Fitting a nanobody to the strands of an acyl-CoA thioesterase

How does a small protein grip a surface where acids, bases and greasy side chains lie side by side? A charge that suits one neighbour may repel the next, and a hydrophobic group may cover a polar one. That was the problem posed by a set of strands and nearby loops on an acyl-CoA thioesterase from Acidobacteriota. All structures here, and all verdicts on whether binding rose, fell or held, were computed rather than measured.

The target: MGEPYCWRSRIRFSDTDASGRIHYSAMFRHMEAAEDEFLRTIGFPYAETEPASQLSFPRVHVEAQFVGPLHYDDEVETQVTVERVGESSFTLYFMSVANGAAVARGRITAVCMSIATQRSTPLPDGLAEALRAHRG

The starting nanobody: EVQLVESGGGLVQAGGSLRLSCVASGITIDDRDMAWYRQPPGNERDWVATIHRGLKVYADSVKGRFTVSRDNAKNTLYLQMNSLEPEDTATYYCWDWDSEIWGQGTLVTVSS

In silico complex, binder last:
């Protein structure tokens, strides 16, 4: 197995609630950032792929489980792997570690959609191949 | 019904090794997101290791000493524990992230 992609981020003051712990919605933003940077690293950033191919990638499923504490200024390492590649969709798996311990895990499923038809359409061949190469 | 059954715990001297097993029924483990946790006496459960497909992630306290693996033919998750330290004394639990099922635990006692 190759090494999984790892994206590093930091819990900012604006990510926290009144208790000083991470607000639940902030972790979804960190996962989405990891998703964007993962796709960039494998050669298919959404910002270029969508306009070049007249596609959109709506996220149809997003989940997270918070299994450890996160506070302001913690460094988080989020490991991203590809869990599933379908004909028109893919699922990314996220595992976040801070201070040497698991703090979160999650999944994002995106569907490839034609802007012209507003229907799901097969993943571009290059994207599908790149995703399969990173299947965990 | 999903069930996880841990075994292999026991008393071992510091520096020794143990292999823990977690036999699953009601699920097939080969693609699942599974983990080992441990609960030291009088403390909360601490994450030890996660395995998801080929991905293996370890707590800093056990890196280089513990290895998680699975045998799909036996539907069994393993934790190989080497260079054991008294601080590794705990009840060890198998965990399935997707069904959120715990095993019953197996006690590991590391004596000096």
């Amino acid at each position: 197995m190759g090494e999984p992609y790892c994206w590093r981020s930091r819990i900012r003051f604006s990510d926290t609630d009144a208790s000083g712990r991470i607000h639940y919605s902030a972790m979804f933003r960190h996962m989405e950032a990891a998703e964007d940077e993962f796709l960039r690293t494998i050669g298919f950033p959404y910002a270029e792929t969508e306009p070049a191919s007249q596609l959109s990638f709506p996220r149809v499923h997003v989940e997270a489980q918070f299994v450890g504490p996160l506070h302001y200024d913690d460094e988080v390492e989020t490991q991203v792997t590809v869990e599933r590649v379908g004909e028109s969709s893919f699922t990314l798996y996220f595992m976040s570690v801070a201070n040497g311990a698991a703090v979160a895990r999650g999944r994002i499923t995106a569907v490839c959609m034609s802007i012209a038809t507003q229907r799901s359409t097969p993943l571009p061949d290059g994207l599908a191949e790149a995703l399969r190469a990173h299947r965990g | 019904e999903v069930q996880l059954v841990e075994s292999g715990g026991g008393l071992v001297q510091a520096g020794g090794s143990l292999r823990l097993s977690c036999v699953a029924s009601g699920i097939t483990i080969d693609d699942r997101d599974m983990a080992w946790y441990r609960q030291p006496p009088g403390n909360e459960r601490d994450w030890v290791a996660t395995i998801h497909r080929g991905l293996k992630v370890y707590a800093d306290s056990v890196k280089g000493r513990f290895t998680v693996s699975r045998d799909n033919a036996k539907n069994t998750l393993y934790l190989q524990m080497n260079s054991l330290e008294p601080e590794d004394t705990a009840t060890y639990y198998c965990w399935d992230w997707d069904s959120e099922i715990w095993g019953q635990g197996t006690l590991v006692t590391v004596s000096s």

Numbering runs sequentially along each chain and follows no antibody scheme. At the outset, the binder's framework W47 lay against the target's M95, A101 and A102, while its CDR loops reached the target's E83, Y93, R105 and R107.

We began with H52K in the binder's CDR2, where histidine hydrogen-bonded to the target's E83 and rested against Y93. Carrying H52K, the binder was predicted to bind better than the starting design. Lysine kept both neighbours and formed a salt bridge with E83, which probably outweighed its proximity to the target's positive R107. This became the working design.

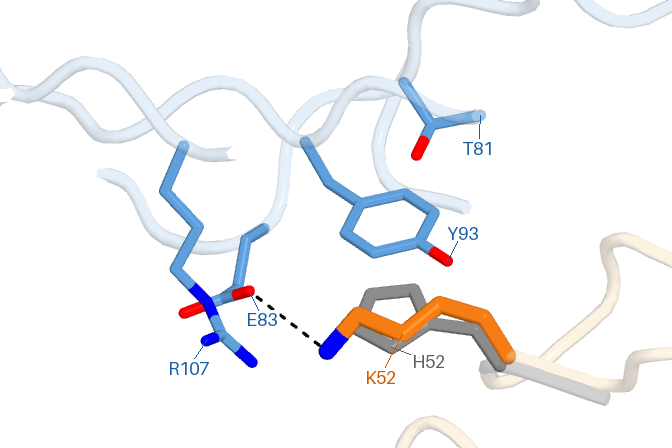
H52K near the target's E83, Y93 and R107, with the old side chain gray, the new one orange and target residues blue. Each close-up shows one of several predicted models, with close polar atoms joined by dashes; a bond that most other predictions lack is treated as absent in the text.

In CDR3, E100Q replaced a glutamate that only grazed the target's Q65. Against the working design, E100Q likely won on predicted binding. Glutamine hydrogen-bonded to Q65, perhaps because an amide can donate as well as accept. The surroundings shifted too: the binder's W95 met Q65 and R105, its W97 traded V67 for E63, and its D98 lost a salt bridge to R105. The swap was kept.

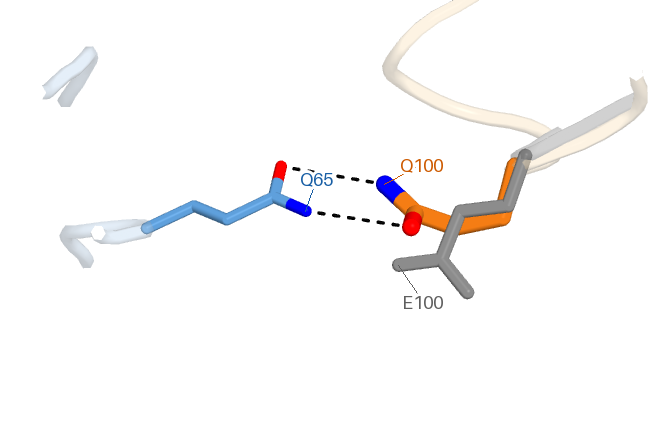
E100Q beside the target's Q65.

D31E lengthened a CDR1 aspartate that scarcely reached the target's R135. With this variant, binding was expected to stay level. Glutamate made a salt bridge to R135, but such a pair on a loop may gain little over contact with water. The working design stood.

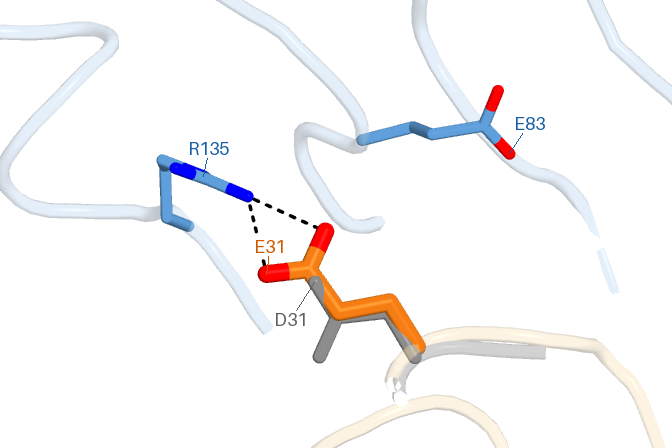
D31E with the target's E83 and R135.

R53M changed a CDR2 arginine that lay against the target's G136 and the like-charged R135. From what the model said, R53M likely had little effect on binding. Methionine removed the charge, kept both contacts and added E83, so any repulsion had apparently cost little. It was set aside.

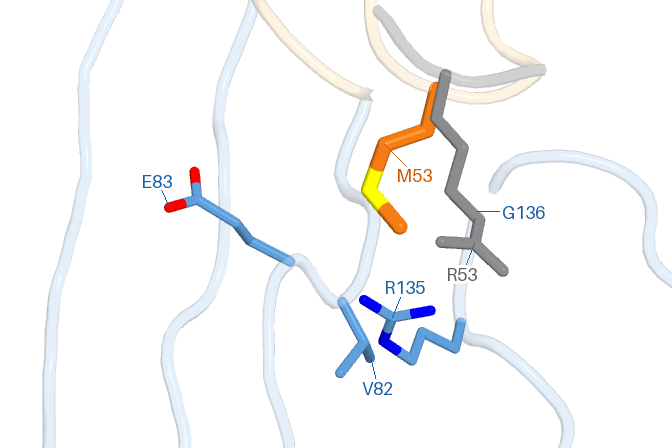
R53M among the target's V82, E83, R135 and G136.

The variant D31E/W97Y paired the longer acid near R135 with a change in CDR3. There the tryptophan spread across the target's E63, Q65, Y93, R105, G106 and R107, and hydrogen-bonded to Q65. In silico, the pair lowered affinity sharply, and the binder could not be placed reliably. Since D31E alone had been neutral, tyrosine was the likely cause, perhaps unable to reproduce the indole's fit. We kept the working design.

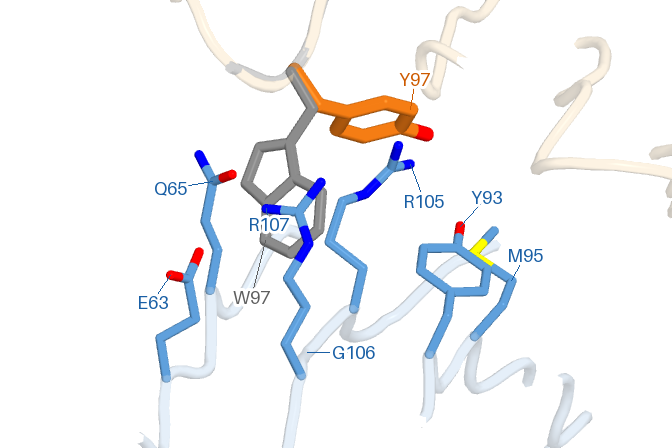
W97Y laid onto the earlier design's pose, with the target's Q65, Y93, R105 and R107.

R53Q/G54S altered the arginine beside the target's R135 and G136, along with a glycine that just brushed G136. Assuming the binder acquired both, the modelled complex was about as stable as before. Glutamine hydrogen-bonded to the backbone of the target's V82, and serine to that of G136. These bonds may only have offset arginine's lost contacts, and the pair was not adopted.

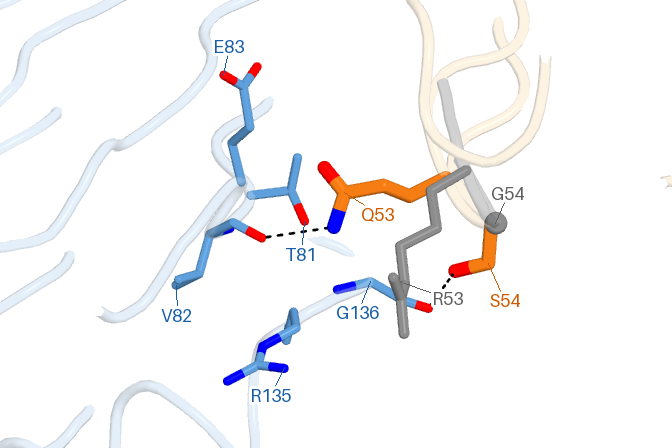
R53Q/G54S near the target's V82, R135 and G136.

R53M/V57W changed the same arginine and a CDR2 valine that made only glancing contact with the target's Q79, M95 and V97. Carrying both, the binder was predicted to bind better than the working design. Tryptophan covered Q79, Y93 and M95 and hydrogen-bonded to Q79, while the binder's L55 gave up Q79 and Y93. Methionine lay against E83 and G136. Because R53M alone had tied, the gain probably came from the indole filling space that valine left open. Both swaps were carried forward.

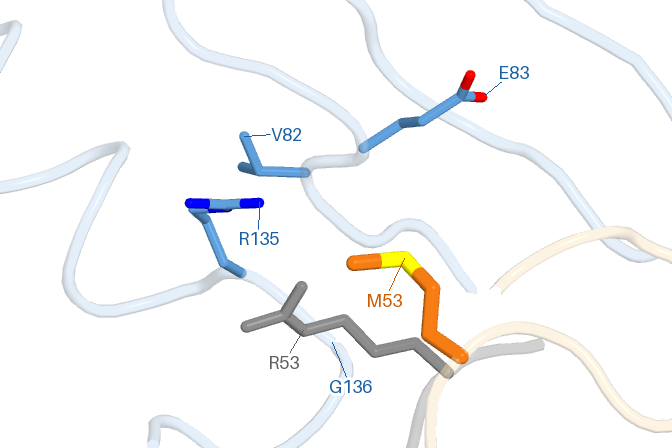
R53M beside the target's E83, R135 and G136.

G54S/A59V enlarged two small CDR2 residues, which lightly touched the target's G136 and G100, respectively. Against the working design, the pair likely tied on predicted binding. Serine again bonded to the G136 backbone, while valine merely skimmed G100 and A101, presumably burying little. Neither swap was retained.

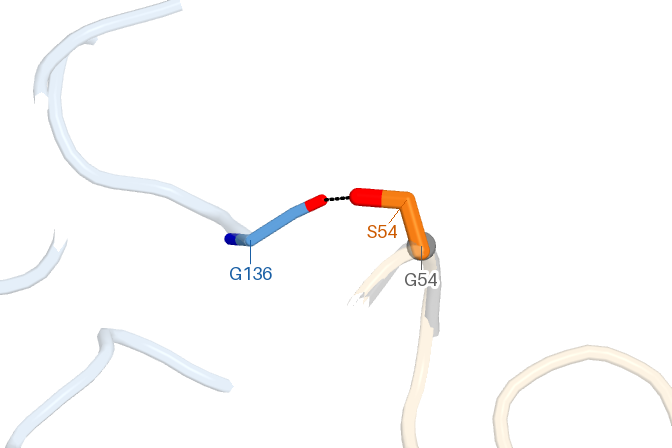
G54S next to the target's G136.

W97E put an acid in place of the tryptophan spanning the target's E63, Q65, Y93 and R105 through R107. Binding was expected to fall steeply, and no trustworthy complex emerged. The nearby arginines might seem to invite glutamate, but it probably sacrificed broad ring contact while bringing a negative charge toward E63. Tryptophan stayed.

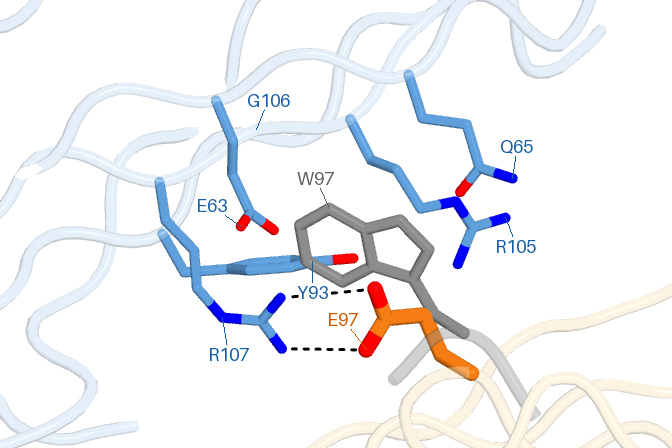
W97E among the target's E63, Q65, Y93, R105 and R107.

K52R exchanged bases at the position that bridged to the target's E83 and leaned on Y93. From what the model said, K52R likely diminished binding greatly, leaving the binder's placement uncertain. Positive charge alone was evidently insufficient. The broader guanidinium may have fitted poorly so near the target's R107, and lysine remained.

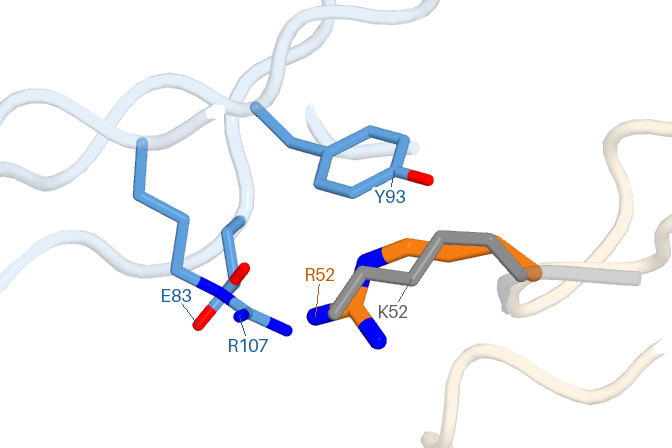
K52R with the target's E83, Y93 and R107.

D31E/G54S revisited the aspartate, now without a lasting target contact, and the glycine at the edge of the target's G136. In silico, the pair raised affinity. Glutamate bridged to R135 and serine bonded to the G136 backbone. Both swaps had appeared in earlier ties, so neither could take sole credit. Possibly they secured this end of the target together, helped by the earlier removal of the binder's R53. Both entered the working design.

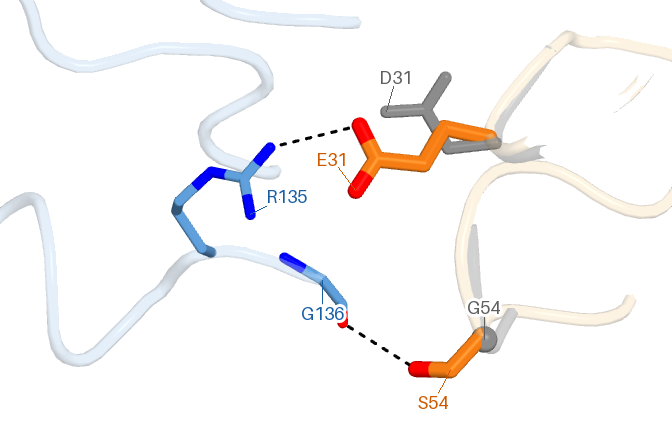
D31E/G54S beside the target's R135 and G136.

K52N/W97D replaced both the lysine paired with the target's E83 and the tryptophan lying across its Q65, Y93 and R105. Assuming the binder acquired these swaps, the complex was predicted to be far less stable, and its geometry was unresolved. Losing the salt bridge, the ring or both could account for that. The variant was dropped.

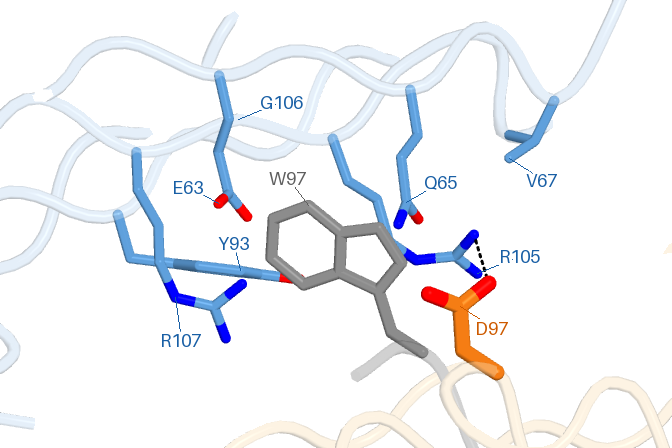
W97D among the target's E63, Q65, Y93, R105 and R107.

D33R/S54R introduced two arginines. The binder's D33, in CDR1, had hydrogen-bonded to the target's Y93 and formed a salt bridge with R105, while S54 held the G136 backbone. Carrying both, the binder was predicted to bind far worse, with no dependable docking arrangement. Charge reversal opposite R105 was a plausible cause, but so was a bulky base near R135. The working design was unchanged.

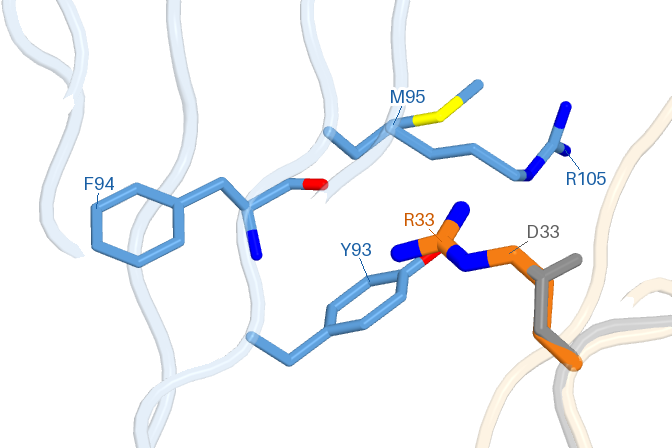
D33R laid onto the earlier design's pose, with the target's Y93, M95 and R105.

W97H offered a smaller ring where tryptophan stretched from the target's E63 and Q65 to Y93 and R107. Against the working design, W97H likely lost on predicted binding. Histidine preserved the Q65 hydrogen bond but lay against only Q65 and R105, suggesting that the indole's breadth mattered. Histidine shares a ring NH with tryptophan, which might explain why it fared less badly than tyrosine. It was not kept.

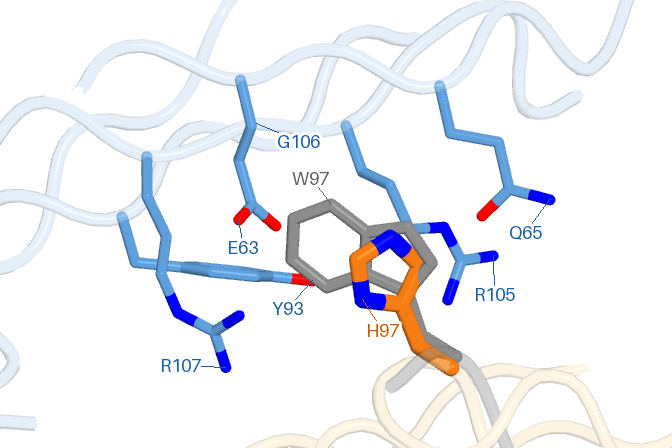
W97H near the target's Q65, Y93 and R105.

Q100A trimmed the glutamine that hydrogen-bonded to the target's Q65. With this variant, binding was expected to decrease. Alanine made no lasting contact, and the binder's T50 also slipped off the target's M95. Like the original glutamate, alanine lacked the bond to Q65, which supported a role for the amide. Glutamine stayed.

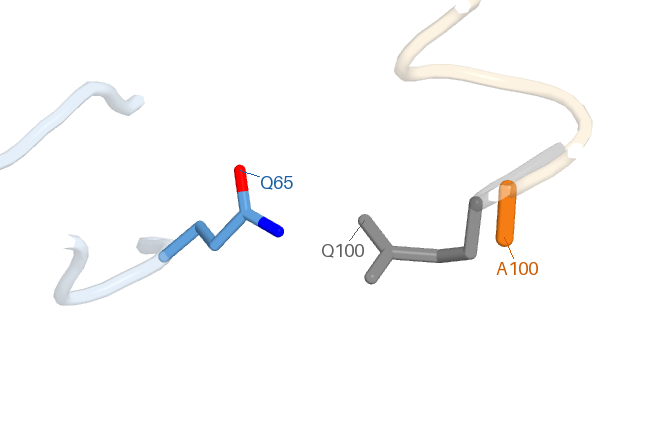
Q100A beside the target's Q65.

D33N/S54V changed the aspartate engaging the target's Y93 and R105 and the serine bonded to G136. From what the model said, the pair likely diminished binding severely, and no credible placement was found. Asparagine lacks the charge for a salt bridge and valine lacks a hydroxyl, but their effects could not be separated. Neither was adopted.

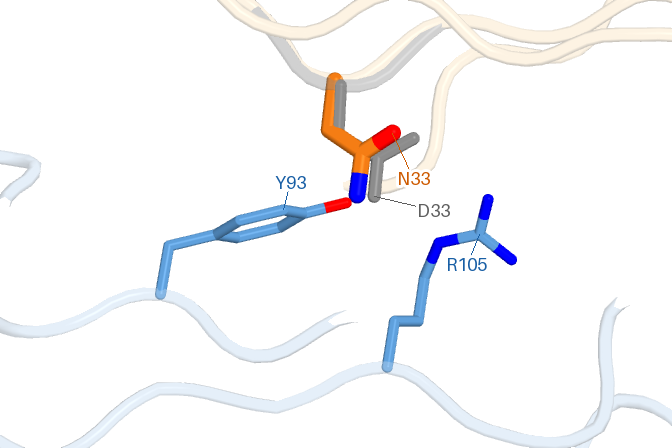
D33N laid onto the earlier design's pose, with the target's Y93 and R105.

The best design overall carried D31E/H52K/R53M/G54S/V57W/E100Q. It was predicted to bind far better than the start, with a confidently modelled interface.

Its sequence: EVQLVESGGGLVQAGGSLRLSCVASGITIDERDMAWYRQPPGNERDWVATIKMSLKWYADSVKGRFTVSRDNAKNTLYLQMNSLEPEDTATYYCWDWDSQIWGQGTLVTVSS

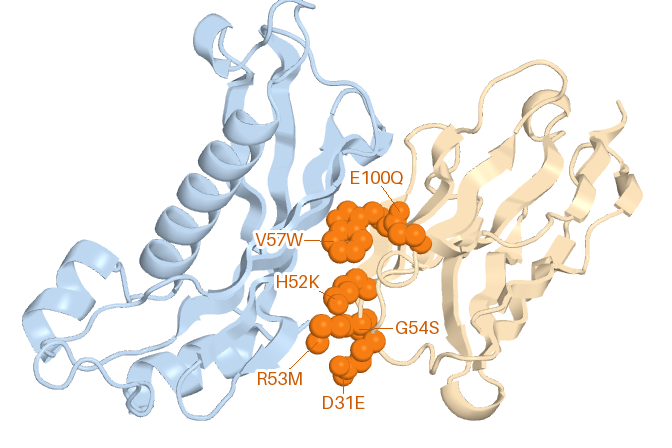
The whole final complex, with the target pale blue, the binder pale orange and side chains that differ from the start as orange spheres.

So what did this target want? The predictions favored broad rings on its strands: the binder's W97 over Q65, Y93 and R105, and W57 over Q79, Y93 and M95, with the unvaried W47 alongside. Around them, they favored lysine at binder position 52 for the target's E83 and glutamine at 100 for its Q65. Aspartate at 33, facing R105, seemed worth preserving, although it was only ever changed together with position 54. At the rim, glutamate at 31 and serine at 54 helped as a pair, while position 53 tolerated several side chains.

The predictions argued against smaller rings or acids at binder position 97, arginine at 52, alanine at 100, and giving up the acid at 33 along with the serine at 54. Even swaps that looked conservative, such as lysine to arginine, could be costly, so shape appeared to matter alongside charge.